A glutamate on a helix of the target is the landmark of this site: in the starting model, three neighboring residues of the binder converge on it. The target is the UPF0102 protein A2731_02300 from Candidatus Buchananbacteria, possibly one domain of it, and the binder is a nanobody. All structures and all binding outcomes below are computed; none has been measured.

Target sequence: MSNNKKIGKSGERIAKWYFKNRGYQILETNYHTRQGEIDIICKKDMELVFVEVKTRTSTSFGYPEQAINEQKQKHLAEAIEKFVSEYQGQIELIRIDAICIQLNSHGKASIKHFENIIQDTNHNDFEN

Starting binder sequence: EVQLVESGGGLVQAGGSLRLSCVASGITLKYRSMAWYRQPPGNERDWVATIYRGSTWSADSVKGRFTVSRDNAKNTLYLQMNSLEPEDTATYYCWDYNSGIWGQGTLVTVSS

Backbone model:
């Protein structure tokens, strides 16, 4: 297993722990579709949460994921729609989150969870 | 400033139909999960239906009778209510989960 793959797997494991420890039920990991993929799909109460996991070894976090470009948002949305269309459980709402996991050289993890990262861009700027 | 403005409520006979509208400003609905809730007189707000892009789902009590839809060009959410029953009498609200903003509501009264 390569170092990059081992780092990624550590991040995914920590992200799953983070959500489980907060009462979420993990439904899927690495959900893949033709349109895109979703790192973690989990549920709490009547809400489905679609999670993007970012694992880093640098000392800085970027800005919140609310600035995801239009094309990435489209691919995420299409993958989300596919999962929702096949899901048979009871849900009322969905949300899209990001979780940033920073690993230091001593194996400690710093976690930052961003809820509701859907980009809200002025429609006029987009359609022209 | 985020605003949601519902309209289209009114008095209707049982078995009738109404179409509610929710016009949004300050947000773009395209990639948002939007919902309709209703508050019957003297009761708590109940979830009615949710839309995410082209996917919709609704409470069992309204399934097959109510249809939620969206017009992205008009930034407007709709609720088509068919085969209305007196139990559907309520103030109907649209809701944006991301901002936590509710509209002011539109009253629907269904008489038997």
């Amino acid at each position: 297993m390569s170092n990059n793959k081992k780092i990624g797997k550590s991040g995914e494991r920590i992200a799953k722990w983070y959500f489980k420890n907060r009462g979420y039920q993990i439904l899927e990991t690495n959900y893949h579709t033709r349109q895109g993929e979703i790192d973690i799909i989990c549920k709490k109460d009547m809400e489905l949460v679609f999670v993007e996991v970012k694992t880093r070894t640098s000392t800085s976090f970027g800005y919140p994921e609310q600035a995801i470009n239009e094309q990435k948002q489209k691919h995420l949305a299409e993958a989300i729609e596919k999962f929702v269309s096949e899901y048979q459980g009871q849900i009322e709402l969905i949300r899209i989150d990001a979780i940033c996991i920073q690993l230091n050289s001593h194996g400690k993890a710093s976690i930052k969870h961003f809820e509701n990262i859907i980009q809200d861009t002025n429609h006029n700027d987009f359609e022209n | 400033e985020v605003q949601l403005v519902e309209s289209g409520g009114g008095l209707v006979q049982a078995g009738g139909s109404l179409r509610l509208s929710c016009v949004a400003s300050g947000i773009t609905l395209k990639y948002r999960s939007m919902a309709w809730y209703r508050q019957p007189p003297g009761n708590e707000r109940d979830w009615v239906a949710t839309i995410y892009r082209g996917s919709t789902w609704s409470a069992d009590s309204v399934k097959g009778r109510f249809t939620v839809s969206r017009d992205n060009a008009k930034n407007t959410l709709y609720l088509q209510m068919n085969s209305l029953e007196p139990e559907d009498t309520a103030t109907y609200y649209c809701w944006d989960y991301n901002s936590g903003i509710w509209g002011q509501g539109t009253l629907v009264t269904v008489s038997s």

Numbering runs sequentially along each chain, so it does not follow antibody numbering schemes. The landmark is target E81. In the starting model, binder R53 forms a salt bridge with it, while G54 and S55 hydrogen-bond to it, all from CDR2. Nearby, binder Y52 and W57 cover a greasy patch that includes target I94. CDR1 reaches E70 on the helix and D120 in a loop, and CDR3 places Y97 against target E47. Each step below makes one substitution in the parent, the best design so far.

## Step 1: A35→L

A35 sits in CDR1, where its small side chain only grazes target L93. The substitution puts a larger, greasier side chain in the same place.

Adding A35→L to the binder should make binding weaker, by the model's estimate. L35 makes only marginal contact with target E92 and L93, so the added bulk probably costs more than it earns. The parent stays as it was.

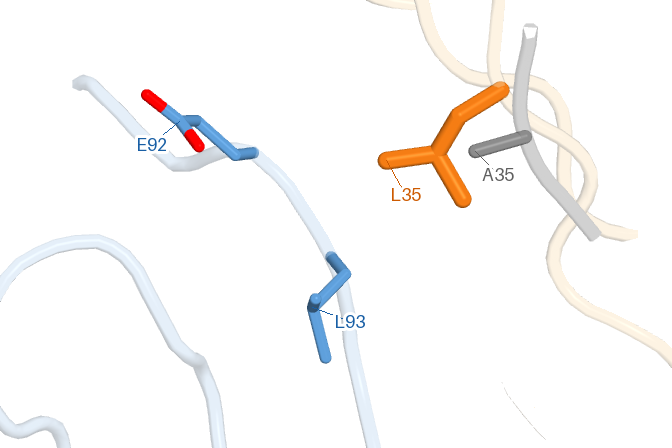
Close-up of A35→L with target residues E92 and L93; the old side chain is gray, the new one orange and the target's residues blue. Throughout, dashed lines are the polar contacts of just the one model drawn; only those that persist from model to model count as bonds in the text.

## Step 2: Y31→F

Y31, in CDR1, hydrogen-bonds to target E70 and lies against Q73, K74 and A77 on the same helix. Phenylalanine keeps the ring and removes the hydroxyl.

With Y31→F, the binder is predicted to bind the target much less tightly. The model finds no placement for this variant that it trusts, so there are no new contacts to read. Losing the hydrogen bond to E70 may contribute, but that alone hardly explains so large a drop. The parent is unchanged.

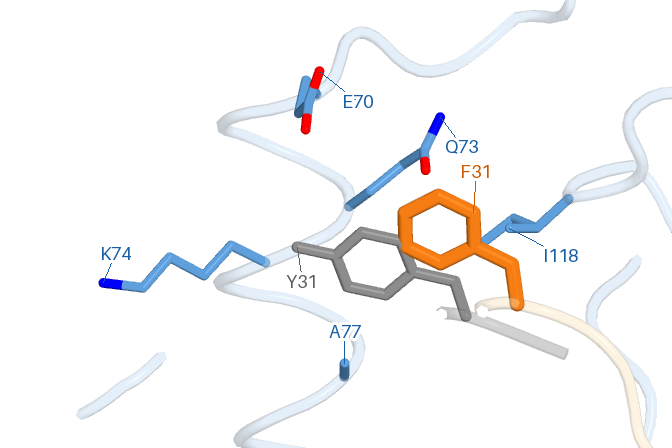
Close-up of Y31→F with target residues E70, Q73, K74, A77 and I118.

## Step 3: S33→T

S33, also in CDR1, rests against target I94 on a strand. Threonine keeps the hydroxyl and adds a methyl group.

Status of S33→T: predicted affinity improved over the parent. The T33 side chain now hydrogen-bonds to the backbone of target I94. Elsewhere, binder W57 gains contact with L93 and N98 hydrogen-bonds to N116, while Y31 leaves Q73, K74 and A77 and touches D120 instead. The new bond to I94 is a likely source of the gain, though the other shifts blur the cause. The variant with T33 becomes the parent.

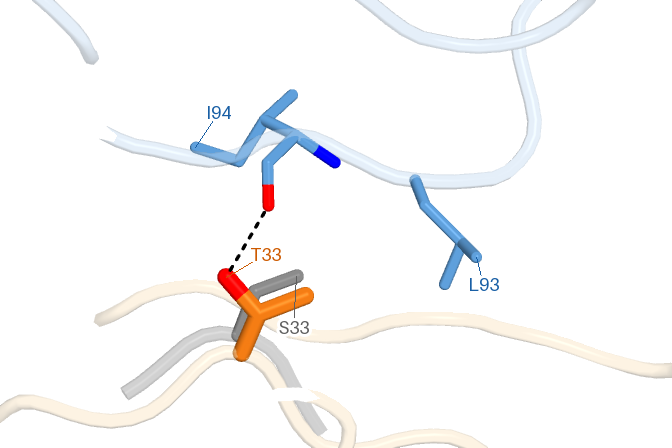
Close-up of S33→T with target residues L93 and I94.

## Step 4: W57→A

W57, in CDR2, covers target V84, I91, E92, L93 and I94, and its side chain hydrogen-bonds to the backbone of E92. Alanine leaves only a methyl group there.

Predicted affinity for the W57→A variant goes down, and by a large margin. The modelled complex no longer settles into a dependable arrangement. The likely reason is size: alanine cannot cover the surface that tryptophan did. The parent keeps W57.

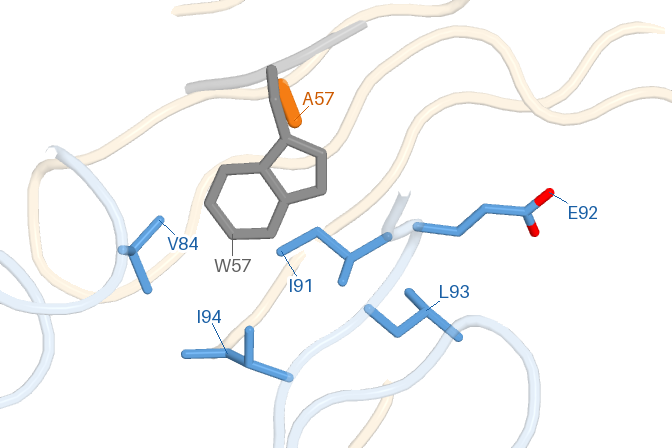
Close-up of W57→A, the variant laid onto the earlier design's pose, with target residues V84, I91, E92, L93 and I94.

## Step 5: T50→Y

T50 lies in CDR2, and its side chain hydrogen-bonds to the backbone of target E92. Tyrosine also carries a hydroxyl, but on a much larger, aromatic side chain.

Adding T50→Y to the binder should make binding far weaker, according to the computation. No reliable pose emerges for Y50. Tyrosine's bulk is probably too much for a spot that holds a compact threonine. The parent keeps T50.

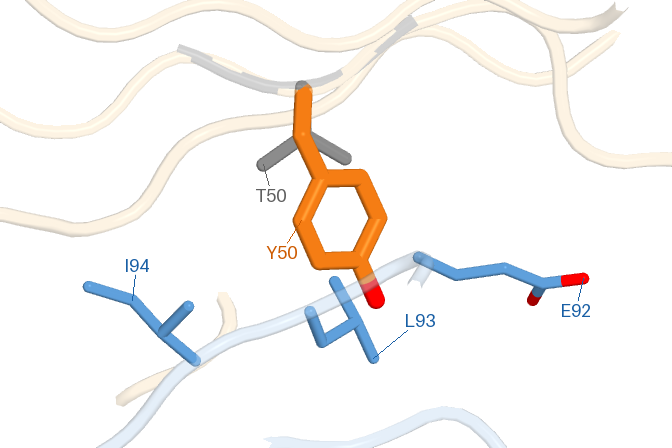
Close-up of T50→Y, the variant laid onto the earlier design's pose, with target residues E92, L93 and I94.

## Step 6: A35→G

This step returns to A35 in CDR1, still only grazing target L93. Glycine removes its methyl group.

With A35→G, the binder is modelled as binding the target far less tightly. The prediction gives no trustworthy position for the variant. So slight a contact does not explain so large a loss, and the cause stays open. The parent keeps A35.

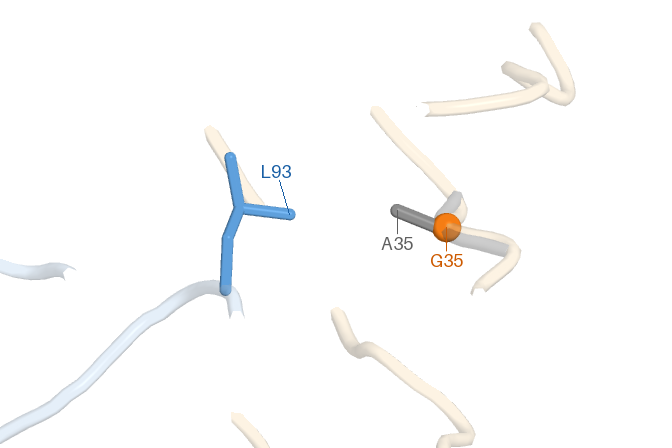
Close-up of A35→G, the variant laid onto the earlier design's pose, with target residue L93.

## Step 7: Y52→G

Y52, in CDR2, spreads over target A77, I80 and E81 on the helix and I94 on the strand. Glycine takes the whole side chain away.

Status of Y52→G: predicted affinity sharply diminished versus the parent. The interface cannot be modelled with confidence. Without the aromatic ring, nothing at this position can cover the greasy patch formed by A77, I80 and I94, which probably accounts for the loss. The parent keeps Y52.

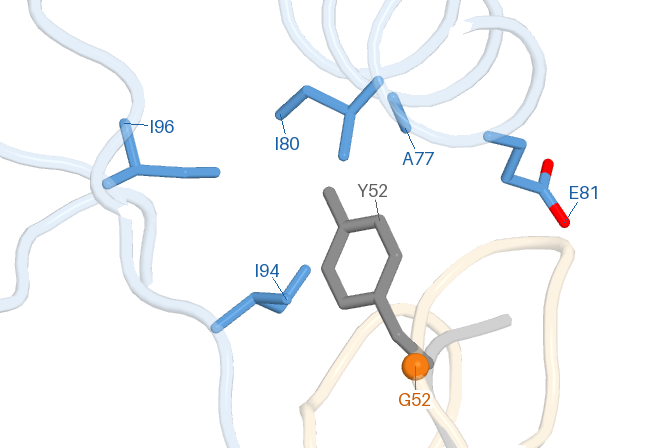
Close-up of Y52→G, the variant laid onto the earlier design's pose, with target residues A77, I80, E81, I94 and I96.

## Step 8: Y97→D

Y97, in CDR3, hydrogen-bonds to target E47 and lies against E47, L93, I94 and R95; its backbone also hydrogen-bonds to N116. Aspartate is smaller and negatively charged.

Predicted affinity for the Y97→D variant goes down. D97 now sits close to target E47, which carries the same charge, and repulsion between the two is the likely reason. Binder W95 also loses its contact with L93, while T33 gains packing on I94 and the N98 side chain switches to the backbone of N116. The parent keeps Y97.

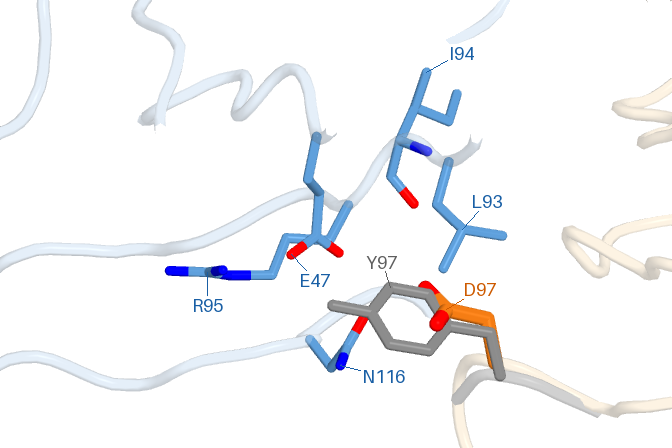
Close-up of Y97→D with target residues E47, L93, I94, R95 and N116.

## Step 9: Y97→W

The same Y97 is replaced again, with its contacts to target E47, L93, I94, R95 and N116 as in step 8. Tryptophan stays aromatic but is larger and has no hydroxyl.

Adding Y97→W to the binder should make binding much weaker, the model suggests. It offers no pose for W97 that can be relied on. The extra bulk may be hard to fit beside E47, though without a pose this remains a guess. The parent is unchanged.

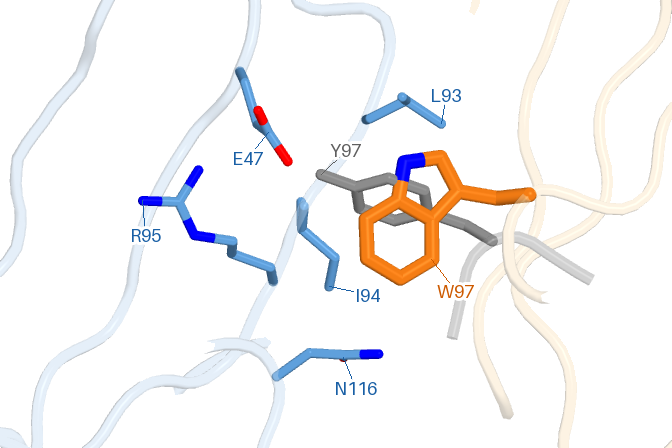
Close-up of Y97→W with target residues E47, L93, I94, R95 and N116.

## Step 10: R53→Y

R53, in CDR2, lies against target A77 and E81 and forms a salt bridge with E81. Tyrosine gives up the positive charge for an aromatic ring.

With R53→Y, the binder is predicted to bind the target more tightly. Y53 still covers A77 and E81, without the salt bridge. Elsewhere, binder K30 forms a salt bridge with E70, and Y31 regains Q73 and K74 while leaving D120; Y52 loses its contact with E81. An aromatic ring may simply suit this stretch of helix, but the changes in CDR1 could matter as much. The variant with T33 and Y53 becomes the parent.

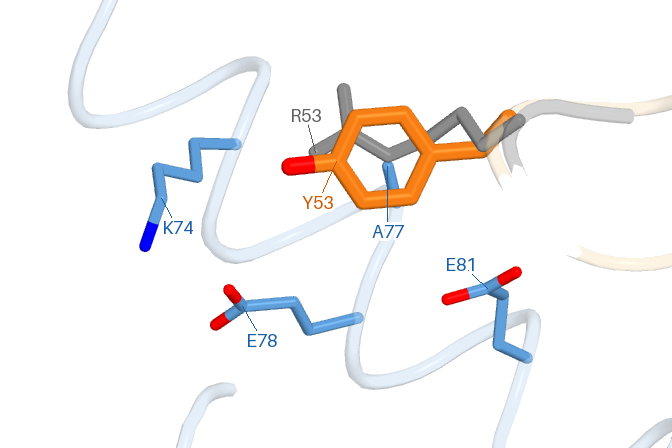
Close-up of R53→Y with target residues K74, A77, E78 and E81.

## Step 11: W57→F

W57 still covers target V84, I91, E92, L93 and I94, and its side chain now hydrogen-bonds to the backbone of both I91 and E92. Phenylalanine is aromatic too, but smaller and unable to hydrogen-bond through its side chain.

Status of W57→F: predicted affinity heavily diminished versus the parent. The variant's placement is too uncertain to interpret. An aromatic ring alone seems not to be enough here; tryptophan's size, its hydrogen bonding or both are probably needed. The parent keeps W57.

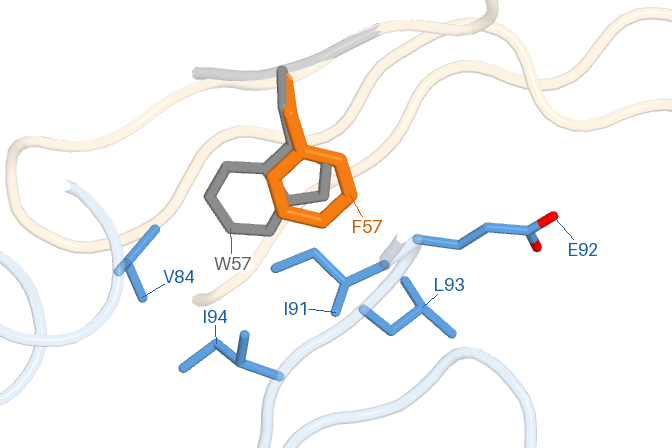
Close-up of W57→F, the variant laid onto the earlier design's pose, with target residues V84, I91, E92, L93 and I94.

## Step 12: Y97→H

In the current parent, Y97 hydrogen-bonds to target E47 and lies against E47, L93, I94 and R95. Histidine is a smaller aromatic ring that can still hydrogen-bond.

Predicted affinity for the Y97→H variant stays about the same. H97 keeps the hydrogen bond to E47 and the contact with L93, and its backbone bonds to N116, but it gives up the packing on I94 and R95. Keeping the E47 bond probably offsets the lost packing. The parent keeps Y97.

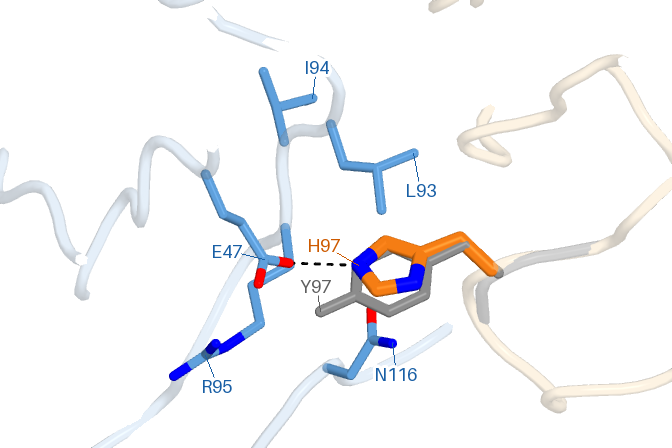
Close-up of Y97→H with target residues E47, L93, I94, R95 and N116.

## Step 13: Y31→F

The substitution from step 2 is repeated, now in the parent with T33 and Y53. Here Y31 hydrogen-bonds to target E70 and packs against E70, Q73, K74 and A77.

Adding Y31→F to the binder should make binding no different, within the model's resolution. F31 keeps all of that packing and loses only the hydrogen bond, so the ring probably does most of the work in this setting. The contacts do not show why the same change was so costly in the starting design. The parent keeps Y31.

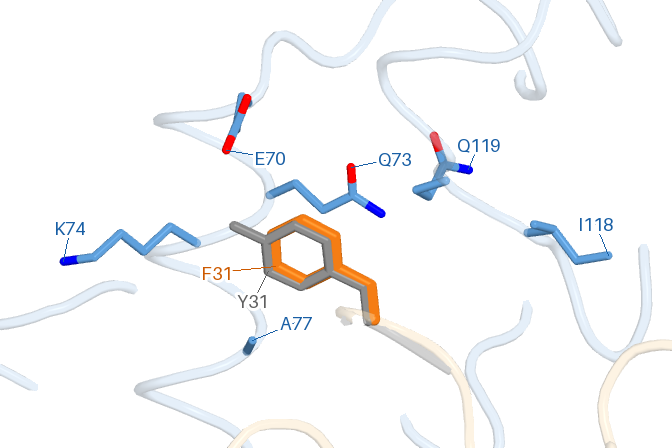
Close-up of Y31→F with target residues E70, Q73, K74, A77, I118 and Q119.

## Step 14: Y52→N

Y52 lies against target A77, I80 and I94. Asparagine is smaller, polar and not aromatic.

With Y52→N, the binder is expected to bind the target far less tightly. The computed complex has no well-defined arrangement. A short polar side chain is probably a poor cover for this greasy patch, which agrees with the result for glycine in step 7. The parent keeps Y52.

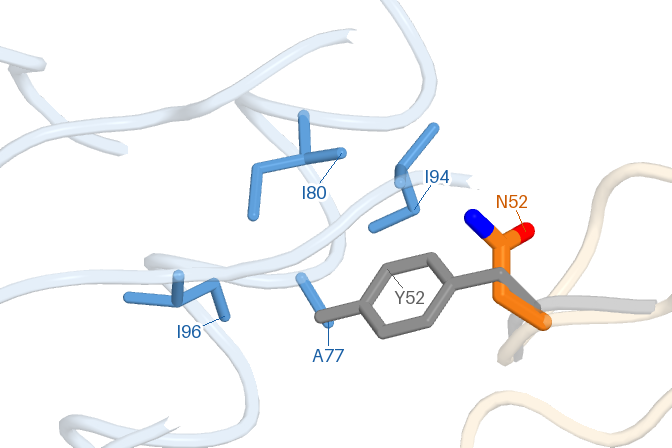
Close-up of Y52→N, the variant laid onto the earlier design's pose, with target residues A77, I80, I94 and I96.

## Step 15: G54→R

G54, in CDR2, hydrogen-bonds to target E81 through its backbone. Arginine adds a long, positively charged side chain.

Status of G54→R: predicted affinity retained from the parent. R54 keeps the backbone bond and adds a salt bridge with E81. Because E81 is already well engaged by the binder, the extra charge pairing may add little. The parent keeps G54.

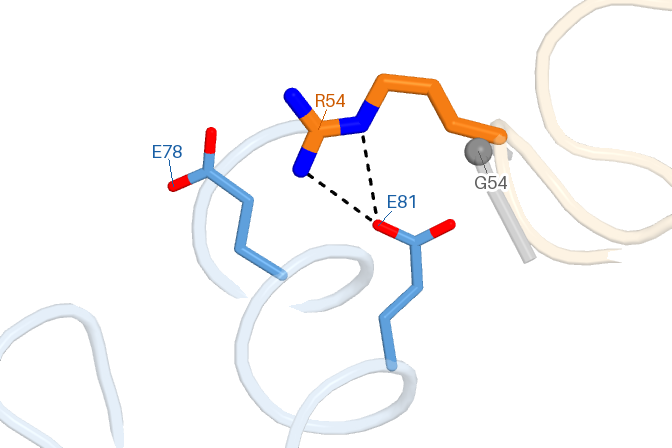
Close-up of G54→R with target residues E78 and E81.

## Step 16: S55→K

S55, in CDR2, hydrogen-bonds to target E81 through both backbone and side chain and packs against it. Lysine is longer and positively charged.

Predicted affinity for the S55→K variant stays about the same. K55 keeps the backbone bond, loses the side-chain bond and reaches V84 instead; nearby, Y53 shifts from E81 to E78. These gains and losses probably cancel. The parent keeps S55.

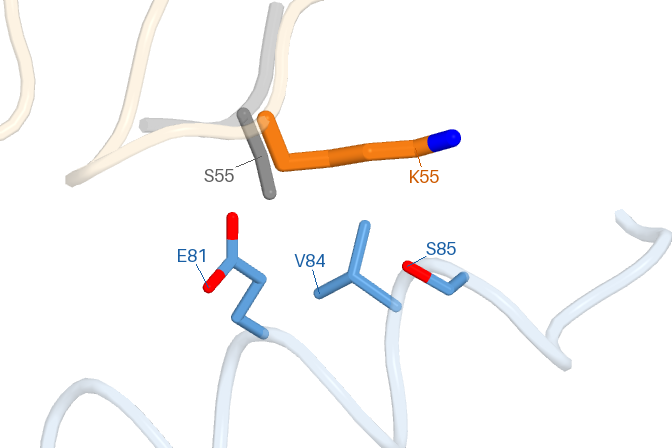
Close-up of S55→K with target residues E81, V84 and S85.

## The best design

The overall best is the parent set at step 10, which differs from the starting binder by S33→T and R53→Y. It is predicted to bind far more tightly than the start, and its modelled interface is confident.

Best binder sequence: EVQLVESGGGLVQAGGSLRLSCVASGITLKYRTMAWYRQPPGNERDWVATIYYGSTWSADSVKGRFTVSRDNAKNTLYLQMNSLEPEDTATYYCWDYNSGIWGQGTLVTVSS

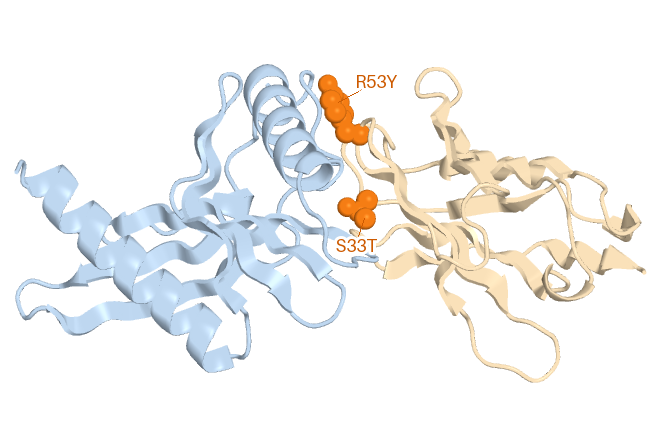
The whole final complex, with the target pale blue, the binder pale orange and the side chains that differ from the start shown as orange spheres.

## What this target wants from a binder

The predictions favor a binder whose CDR2 lays large aromatic side chains over the greasy surface between the helix and the strand. Position 57 wants tryptophan, since neither alanine nor phenylalanine holds up. Position 52 wants an aromatic side chain such as tyrosine; glycine and asparagine both fail badly. At 53, tyrosine is favored over arginine, even at the cost of a salt bridge with E81.

Close to the strand, compact side chains do best. Threonine at 33 and at 50 can hydrogen-bond to the target's backbone, at I94 and E92, and tyrosine at 50 is strongly disfavored. Alanine is the best residue tried at 35, where both a larger and a smaller one lose.

Facing E47, position 97 wants a side chain that can hydrogen-bond without bringing negative charge: tyrosine and histidine are predicted to be equivalent, while aspartate is worse and tryptophan much worse. Position 31 wants an aromatic ring against the helix, but whether it also needs the hydroxyl depends on the rest of the binder. Positions 54 and 55 tolerate a positive charge near E81 without gaining from it. What to avoid, then, is shrinking the aromatic residues at 52 and 57, crowding positions 35 and 50, and placing an acid opposite E47.